User: The target is a DUF2493 domain-containing protein from Pseudomonadota: MTRVLVTGGRGYGELNADAPLARRGEMRIRVYREVGALRATLDALHAEAPIACIIQGSAPGADRHARDWSAMRGVELLDYPADWHRHGRAAGPLRNARMIAEGQPDLVLAFPGGRGTADCVRKAEAAGIRVVRIGGE

The starting design is an antibody Fv: VH: EVKLDETGGGLVQPGRPMKLSCVASGFSFLWRVINWVRQSPEKGLEWVAQILLAFNNGETYYSDSVKGRFTISRDDSKSSVYLQMNNLRAEDMGIYYCTSVLVFLFYWGQGTLVTVSA VL: DVVMTQTPLSLPVSLGDQASISCRSSQSLLGSIAARRIHWYLQKPGQSPKLLIYKASDRASGVPDRFSGSGSGTDFTLKISRVEAEDLGVYFCSQEGLRSMTFGGGTKLEIK

Predicted structure:
């Protein structure tokens, strides 16, 4: 049984509410592709190496879709929300450290994201945990 | 049924090239990190090369003893990994295994023998 | 480079004996990280290596509970509580890197 951490952008698989109307078709195609990729990735991994739990940071985007997947498949969820009220800008990096130290992932699936995703990947690799990068950078 | 099948070994003269193949069946090759590992009576098991999965851009890594002479590659559409071995030396002799890893699912082939002799 | 030093090189036993095999890495890693990277294999005569123990202490599928692994930091041990004939062969420890692998020199478990 494999402990899997999912990380990725807060916009991964999410609509941008501020987008112009003319670009909403492109955005919906992107959202379908991203959500489909995340779900197919987790399904394919689960079929070959059964997932014991999903570890994620309680954010929108990749985290949310991983949470939805875990509920859909009946897989245990470990939820690590960042406490911005308490820690300010350090909340994200501290939450990422907790996911590694307390969640003890066997594998990280990193979907496209920004600095928070890069921080999580860096911490995982420093801890000797293999990271699979999905869909480019 | 999960299998890895190495082929391409045999007798080769020092300084000459040889190409090994590893074909997978019974599992998805796309998700796997693949290694070549060789075994000789003198050195035991010795890691040779690694290729990461396509999601990690198929990055490759080599032991110092083969760097610059050996090239690992993969063709996921054929569930195959290759080891191009150039400028073979006596110290390269041994049984070459391909291994496949998804987290803790380790599979080893049966091995293919490489003999380097004048 | 990590070097894995495995002792003994040969371990003669009688069936039913307890056996203990040691593996030491040349570099200390953090405790849980080090354990996550250490695996044990058995190679029976004429066969390729097969996984016994992963993450220092977790048994692979189908491995009997008479096999146990332990250790952290630089020192790791494989124990067989009661050796059976099917356990004979050569045992290897390994350290799995993110970009490499390293193997111990092997321990031949054989009948006295």
């Amino acid at each position: 049984m494999t402990r899997v951490l999912v990380t990725g952008g807060r916009g991964y698989g999410e609509l941008n509410a501020d987008a112009p109307l003319a670009r909403r078709g492109e955005m919906r195609i992107r959202v379908y592709r991203e959500v489909g990729a995340l779900r197919a990735t987790l399904d394919a991994l689960h079929a070959e190496a059964p997932i014991a739990c999903i570890i994620q940071g309680s954010a929108p985007g990749a985290d949310r879709h991983a949470r939805d997947w875990s509920a859909m498949r009946g897989v245990e969820l470990l939820d690590y929300p960042a406490d911005w009220h308490r820690h300010g800008r350090a909340a994200g990096p501290l939450r990422n450290a907790r996911m590694i130290a307390e969640g003890q992932p066997d594998l990280v699936l990193a979907f496209p994201g920004g600095r928070g995703t890069a921080d999580c990947v860096r911490k995982a690799e420093a801890a000797g945990i293999r990271v699979v990068r999905i869909g480019g950078e | 049924e999960v299998k890895l099948d190495e082929t391409g070994g045999g007798l080769v003269q020092p300084g000459r090239p040889m190409k090994l193949s590893c074909v997978a069946s019974g599992f998805s090759f796309l998700w796997r990190v693949i290694n070549w590992v060789r075994q000789s009576p003198e050195k035991g098991l010795e890691w040779v090369a690694q290729i990461l999965l396509a999601f990690n851009n198929g990055e490759t890594y080599y032991s110092d003893s083969v760097k610059g002479r050996f090239t690992i590659s993969r063709d996921d559409s054929k569930s195959s990994v290759y080891l191009q071995m150039n400028n073979l030396r006596a110290e390269d002799m041994g049984i070459y295994y391909c291994t496949s890893v998804l987290v803790f699912l380790f599979y080893w082939g049966q091995g293919t023998l490489v003999t380097v002799s004048a | 480079d990590v070097v894995m030093t495995q002792t003994p090189l040969s371990l003669p036993v009688s069936l039913g004996d307890q056996a203990s095999i040691s593996c030491r890495s040349s570099q200390s890693l953090l405790g849980s990280i080090a354990a996550r990277r250490i695996h044990w294999y058995l190679q029976k005569p004429g066969q390729s290596p097969k996984l016994l123990i992963y993450k220092a202490s977790d048994r692979a599928s189908g491995v009997p509970d008479r096999f146990s692994g332990s250790g952290s930091g630089t020192d790791f041990t494989l124990k067989i509580s009661r050796v059976e004939a099917e356990d004979l062969g050569v045992y290897f420890c390994s350290q799995e890197g993110l970009r490499s692998m390293t193997f111990g020199g092997g321990t031949k478990l054989e009948i006295k």

How does it sit on the target?

Reply: The structures and binding changes described here are computed predictions, not observations. Antibody residues carry H: or L: for heavy or light chain, target residues have no prefix, and numbering is sequential along each chain.

H:Trp31, H:Arg32, H:Leu102 and H:Leu105 meet the target's helical stretch from Thr41 to Glu48 and the adjoining Ala49. CDR-H2 lies along the Val131 to Arg133 strand, while the light chain reaches Asp106 and the region from Glu125 to Arg130. Each mutant is compared with the parent, the best design so far.

User: Summarise the binding consequence of H:Leu102His.

Reply: This CDR-H3 leucine rests against Leu45, Glu48 and Ala49. Predicted binding is greatly reduced. The mutant has no reliable pose, but polar histidine probably suits this largely nonpolar patch poorly.

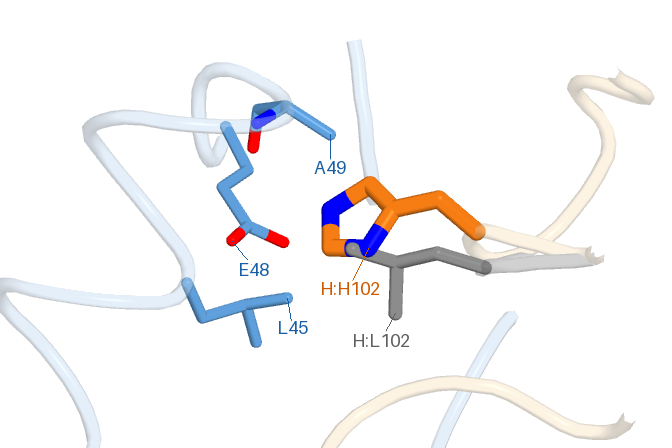
H:Leu102His beside Leu45, Glu48 and Ala49, with the old side chain gray, the new one orange and target residues blue. These views use one predicted model apiece and draw its polar contacts as dashes; the text goes by what most predictions agree on, which may be fewer bonds.

User: Suppose someone swaps in L:Ser32Met. Is that an upgrade?

Reply: The CDR-L1 serine only grazes Gln104. No, the prediction is more of a wash. Methionine finds no lasting contact, so its extra bulk seems to go unused.

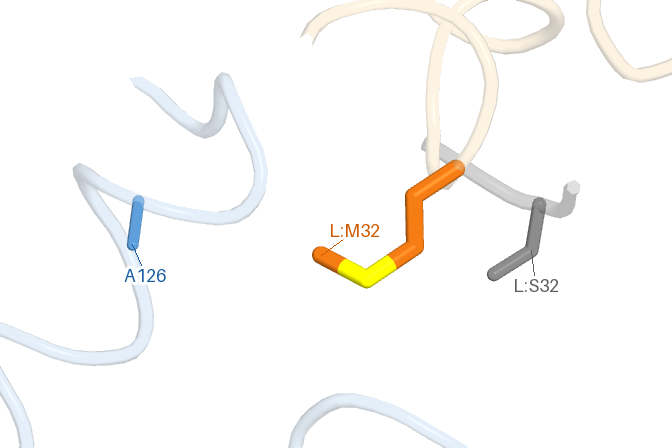
L:Ser32Met near Ala126, with the old binder overlaid on the new pose.

User: Is complex formation favoured or disfavoured by H:Leu105Lys?

Reply: This CDR-H3 leucine touches Ala49. Formation is predicted to be favoured, and the mutant becomes the parent. Lysine hydrogen-bonds to the Glu48 backbone, while L:Arg36 gains a hydrogen bond to Gln104 and L:Leu98 reaches Ile129. A flexible, positive side chain plausibly suits this acidic helix end.

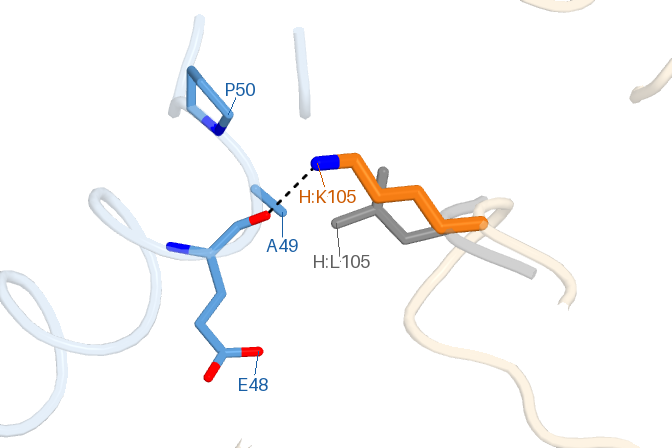
H:Leu105Lys with Glu48, Ala49 and Pro50.

User: What does L:Ile38Leu do to binding?

Reply: The CDR-L1 isoleucine has no stable target contact. Computed binding is essentially unaltered. Leucine makes none either, which probably explains it. Elsewhere, H:Val103 gains contact with Asp106 and L:Arg36 loses its bond to Gln104.

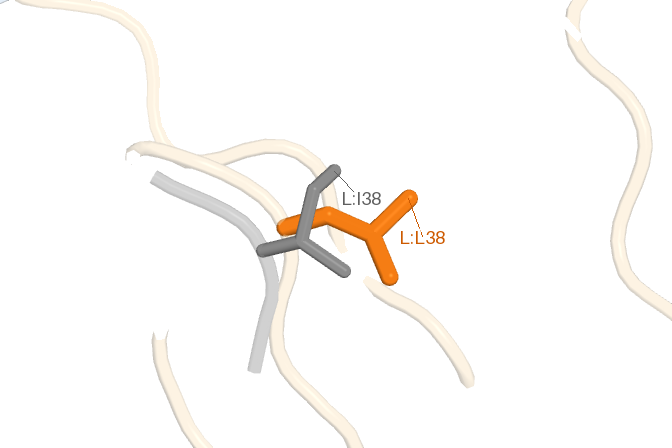
L:Ile38Leu, with no target residue near enough to draw.

User: Would H:Asn56Ile be an upgrade?

Reply: This CDR-H2 asparagine hydrogen-bonds to the backbone of Val131 and Arg133. No, it is a large predicted downgrade. Isoleucine lies against Val132 and Arg133, and H:Phe55 loses Val132. Packing apparently cannot replace an amide that pairs with the strand's backbone.

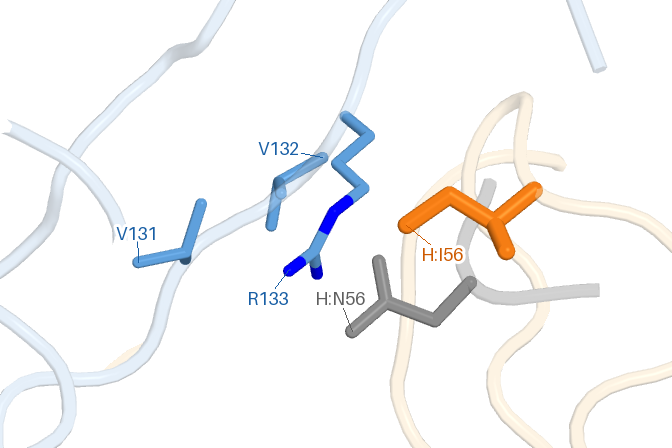
H:Asn56Ile beside Val131, Val132 and Arg133.

User: Does H:Phe55Tyr favour or disfavour the complex?

Reply: The CDR-H2 phenylalanine covers Val132 and Ile134. Neither; modelled formation is about the same. Tyrosine keeps both contacts, so its hydroxyl seems to add little. H:Lys105 loses its bond to Glu48, suggesting that this bond alone does not explain the lysine's benefit.

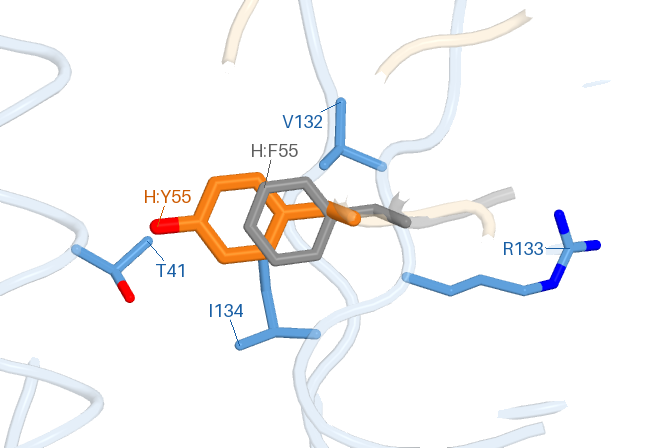
H:Phe55Tyr with Thr41, Val132, Arg133 and Ile134.

User: Summarise the effect of H:Ser28Asn.

Reply: This CDR-H1 serine bonds to Glu48 through its own backbone. Expected binding is practically unchanged. Asparagine keeps that bond, which presumably needs no particular side chain, and adds packing against Glu48, while the H:Lys105 bond drops out.

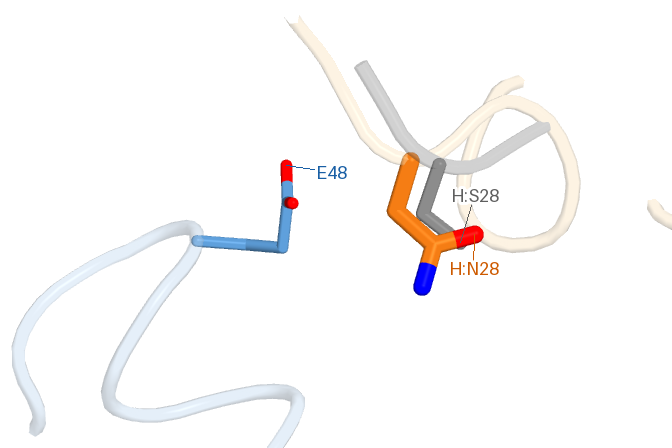
H:Ser28Asn next to Glu48.

User: Suppose H:Asn56Leu goes in. An upgrade?

Reply: The parent's asparagine holds the backbone of Val131 and Arg133. No, the prediction is a steep downgrade. Leucine merely brushes Gly136, and both H:Leu53 and H:Phe55 lose Val132, though some contacts form elsewhere. Like isoleucine, leucine has no side-chain hydrogen bonds to offer, which suggests those bonds anchor the loop.

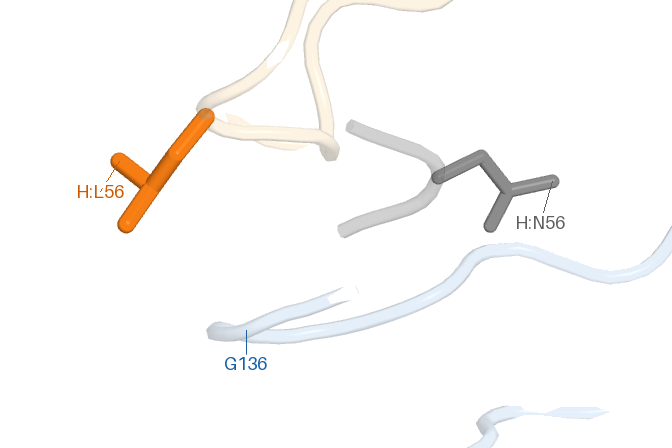
H:Asn56Leu near Gly136, with the old binder overlaid on the new pose.

User: Is complex formation favoured or disfavoured by L:Arg37Glu?

Reply: This CDR-L1 arginine hydrogen-bonds to the Gly128 backbone, close to the similarly charged Arg130. Formation is predicted to be disfavoured. Glutamate hardly reaches Gly128, and the light chain's contacts with Gln104 and Ile129 gained earlier disappear. Losing the hydrogen-bond donor probably costs more than relieving the repulsion returns.

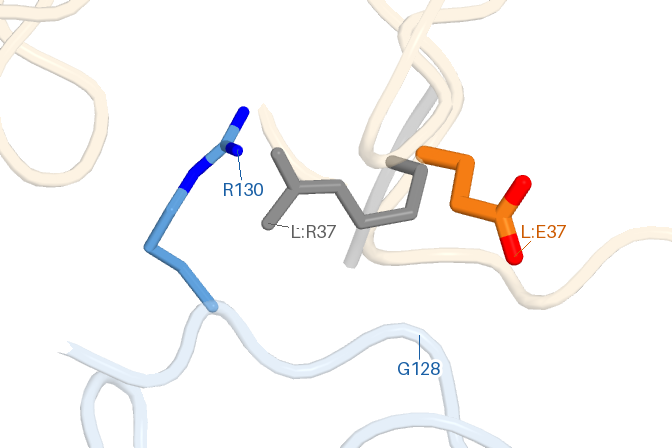
L:Arg37Glu with Gly128 and Arg130.

User: What is the binding consequence of H:Phe55Leu?

Reply: The ring sits on Val132 and Ile134. Predicted binding stays about level. Leucine retains only Val132, so a smaller hydrophobic group appears sufficient.

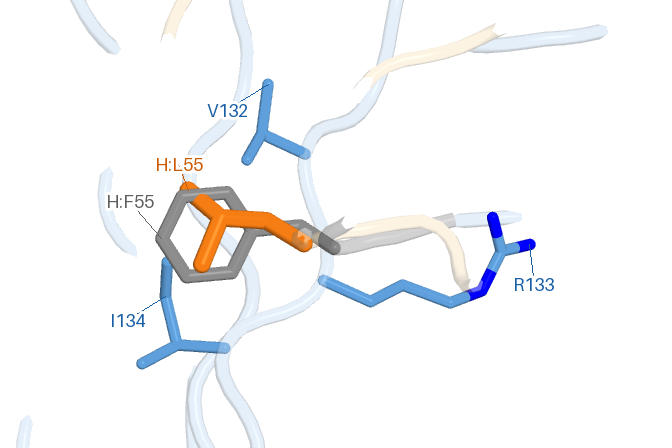
H:Phe55Leu beside Val132, Arg133 and Ile134.

User: Would swapping in L:Leu98Ser be an upgrade?

Reply: This CDR-L3 leucine nestles among Glu125, Gly128, Ile129 and Arg130, and its backbone bonds to Arg130. No, it is a large computed downgrade. Serine only skims Glu125 and Arg130, and the bond is gone. Leucine's bulk likely fills this site and holds the backbone in place.

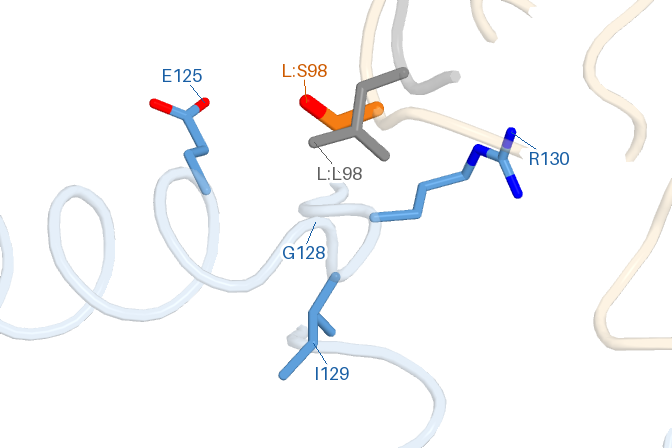
L:Leu98Ser with Glu125, Gly128, Ile129 and Arg130.

User: Does H:Val33Glu favour or disfavour the complex?

Reply: The CDR-H1 valine leans on Arg130. The modelled complex is disfavoured. Glutamate forms a salt bridge with Arg130, but L:Arg36 loses Gln104 and L:Leu98 loses Ile129. The bridge may not repay the cost of stripping water from the carboxylate and disturbing other contacts.

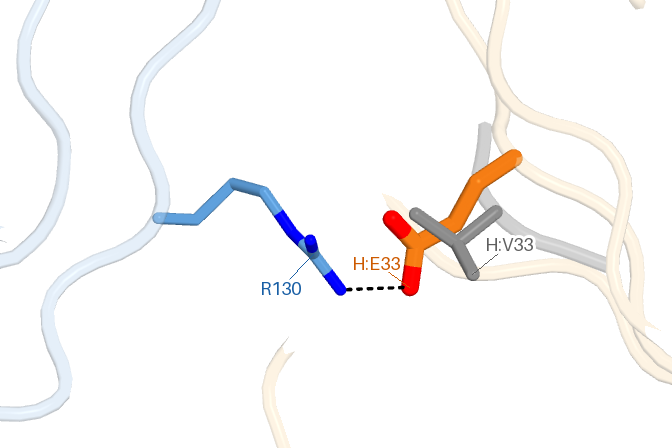
H:Val33Glu next to Arg130.

User: Summarise what H:Leu52Asp does to binding.

Reply: This CDR-H2 leucine makes only glancing contact with Arg130. Predicted binding is enhanced, and the edit joins H:Leu105Lys in the parent. Aspartate has no persistent target contact, but L:Glu96 gains a salt bridge with Arg130. The benefit may be indirect, perhaps from extra negative charge near that arginine. The contacts do not settle it, since the same bridge appears with H:Asn56Leu and L:Leu98Ser.

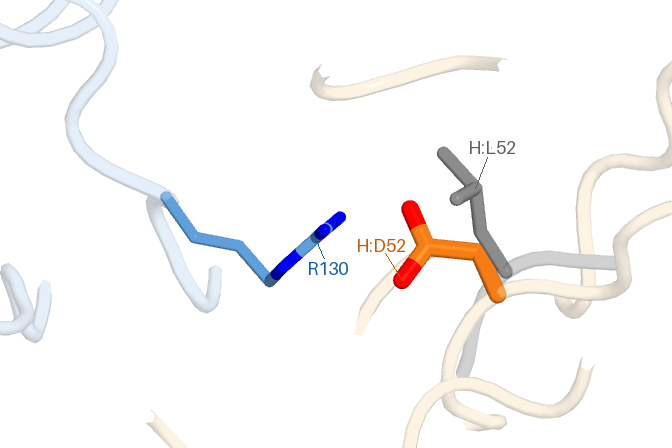
H:Leu52Asp with Arg130.

User: Suppose someone swaps in H:Arg32Tyr. Is that an upgrade?

Reply: The CDR-H1 arginine forms a salt bridge with Glu48. Yes, it is a predicted upgrade, and it is carried forward. Tyrosine both hydrogen-bonds to Glu48 and lies against it. H:Ser28 also engages Glu48 and H:Lys105 meets Ala49, although L:Arg37 loses packing on Gly128 and L:Arg99 loses a salt bridge with Glu125. A snugger fit around the helix end probably outweighs the lost charge pairs.

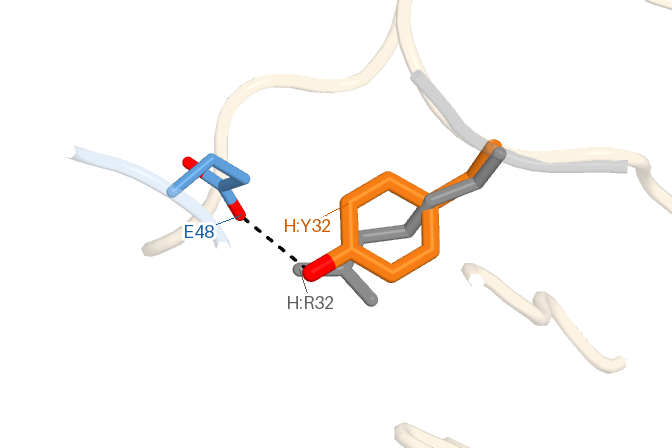
H:Arg32Tyr beside Glu48.

User: Is complex formation favoured or disfavoured by L:Ser32His?

Reply: The serine still just brushes Gln104. Neither; computed formation is essentially unaffected. Histidine settles against Gln104, but taken with the methionine mutant, this position looks peripheral.

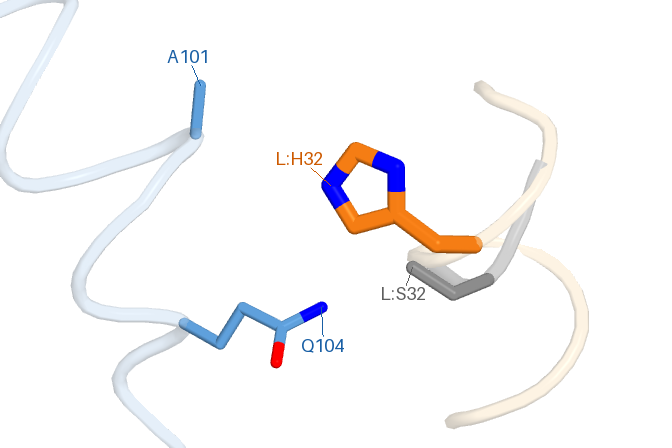
L:Ser32His with Ala101 and Gln104.

User: What is the binding consequence of L:Lys55Arg?

Reply: This CDR-L2 lysine, paired with Asp106 in the starting design, scarcely touches it in the parent. Expected binding is about the same. Arginine adds packing and a salt bridge with Asp106, perhaps redundantly, as L:Arg36 already pairs with that aspartate in the parent.

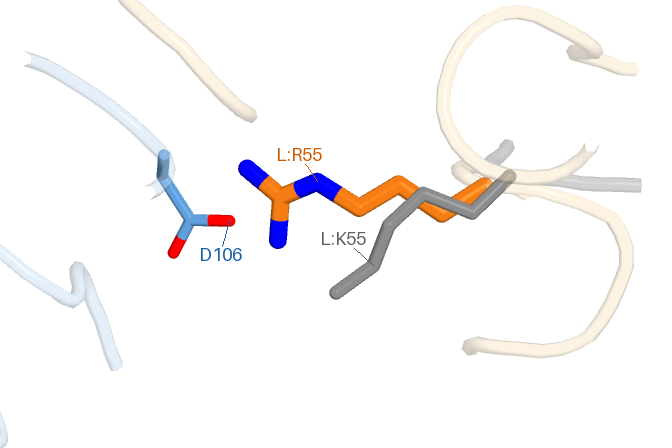
L:Lys55Arg next to Asp106.

User: Which design comes out best overall?

Reply: H:Arg32Tyr + H:Leu52Asp + H:Leu105Lys, which is predicted to bind far better than the starting design, with a confidently modelled interface.

Its sequence is: VH: EVKLDETGGGLVQPGRPMKLSCVASGFSFLWYVINWVRQSPEKGLEWVAQIDLAFNNGETYYSDSVKGRFTISRDDSKSSVYLQMNNLRAEDMGIYYCTSVLVFKFYWGQGTLVTVSA VL: DVVMTQTPLSLPVSLGDQASISCRSSQSLLGSIAARRIHWYLQKPGQSPKLLIYKASDRASGVPDRFSGSGSGTDFTLKISRVEAEDLGVYFCSQEGLRSMTFGGGTKLEIK

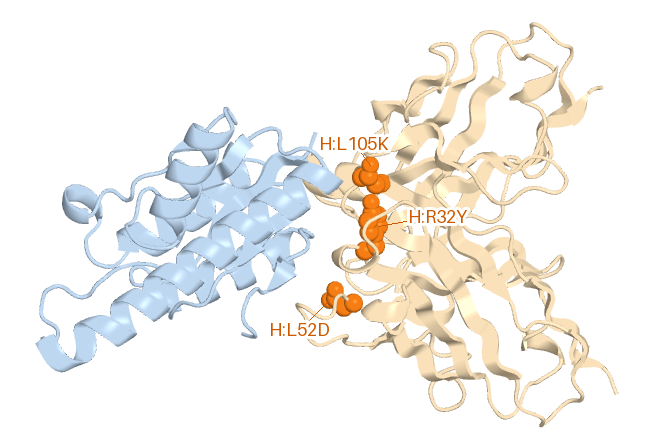
The whole final complex, with the target pale blue, the binder pale orange and the side chains that differ from the start as orange spheres.

User: What does this target want from a binder?

Reply: Along the target's strand, the predictions favour a hydrogen-bonding amide, H:Asn56, with a hydrophobic neighbour at H:55, where phenylalanine, tyrosine and leucine all serve. At the helix, they favour nonpolar H:Leu102, with H:Tyr32 and H:Lys105 around Glu48 and Ala49. Near Gly128 and Arg130, they favour the bulk of L:Leu98, the hydrogen-bond donor L:Arg37, small nonpolar H:Val33 and aspartate at H:52.

They argue against hydrophobic replacements for H:Asn56, polar replacements for H:Leu102 or L:Leu98, and glutamate at H:33 or L:37, however inviting Arg130 looks. Extra contacts at H:28, L:32 and L:55 bring no clear predicted gain.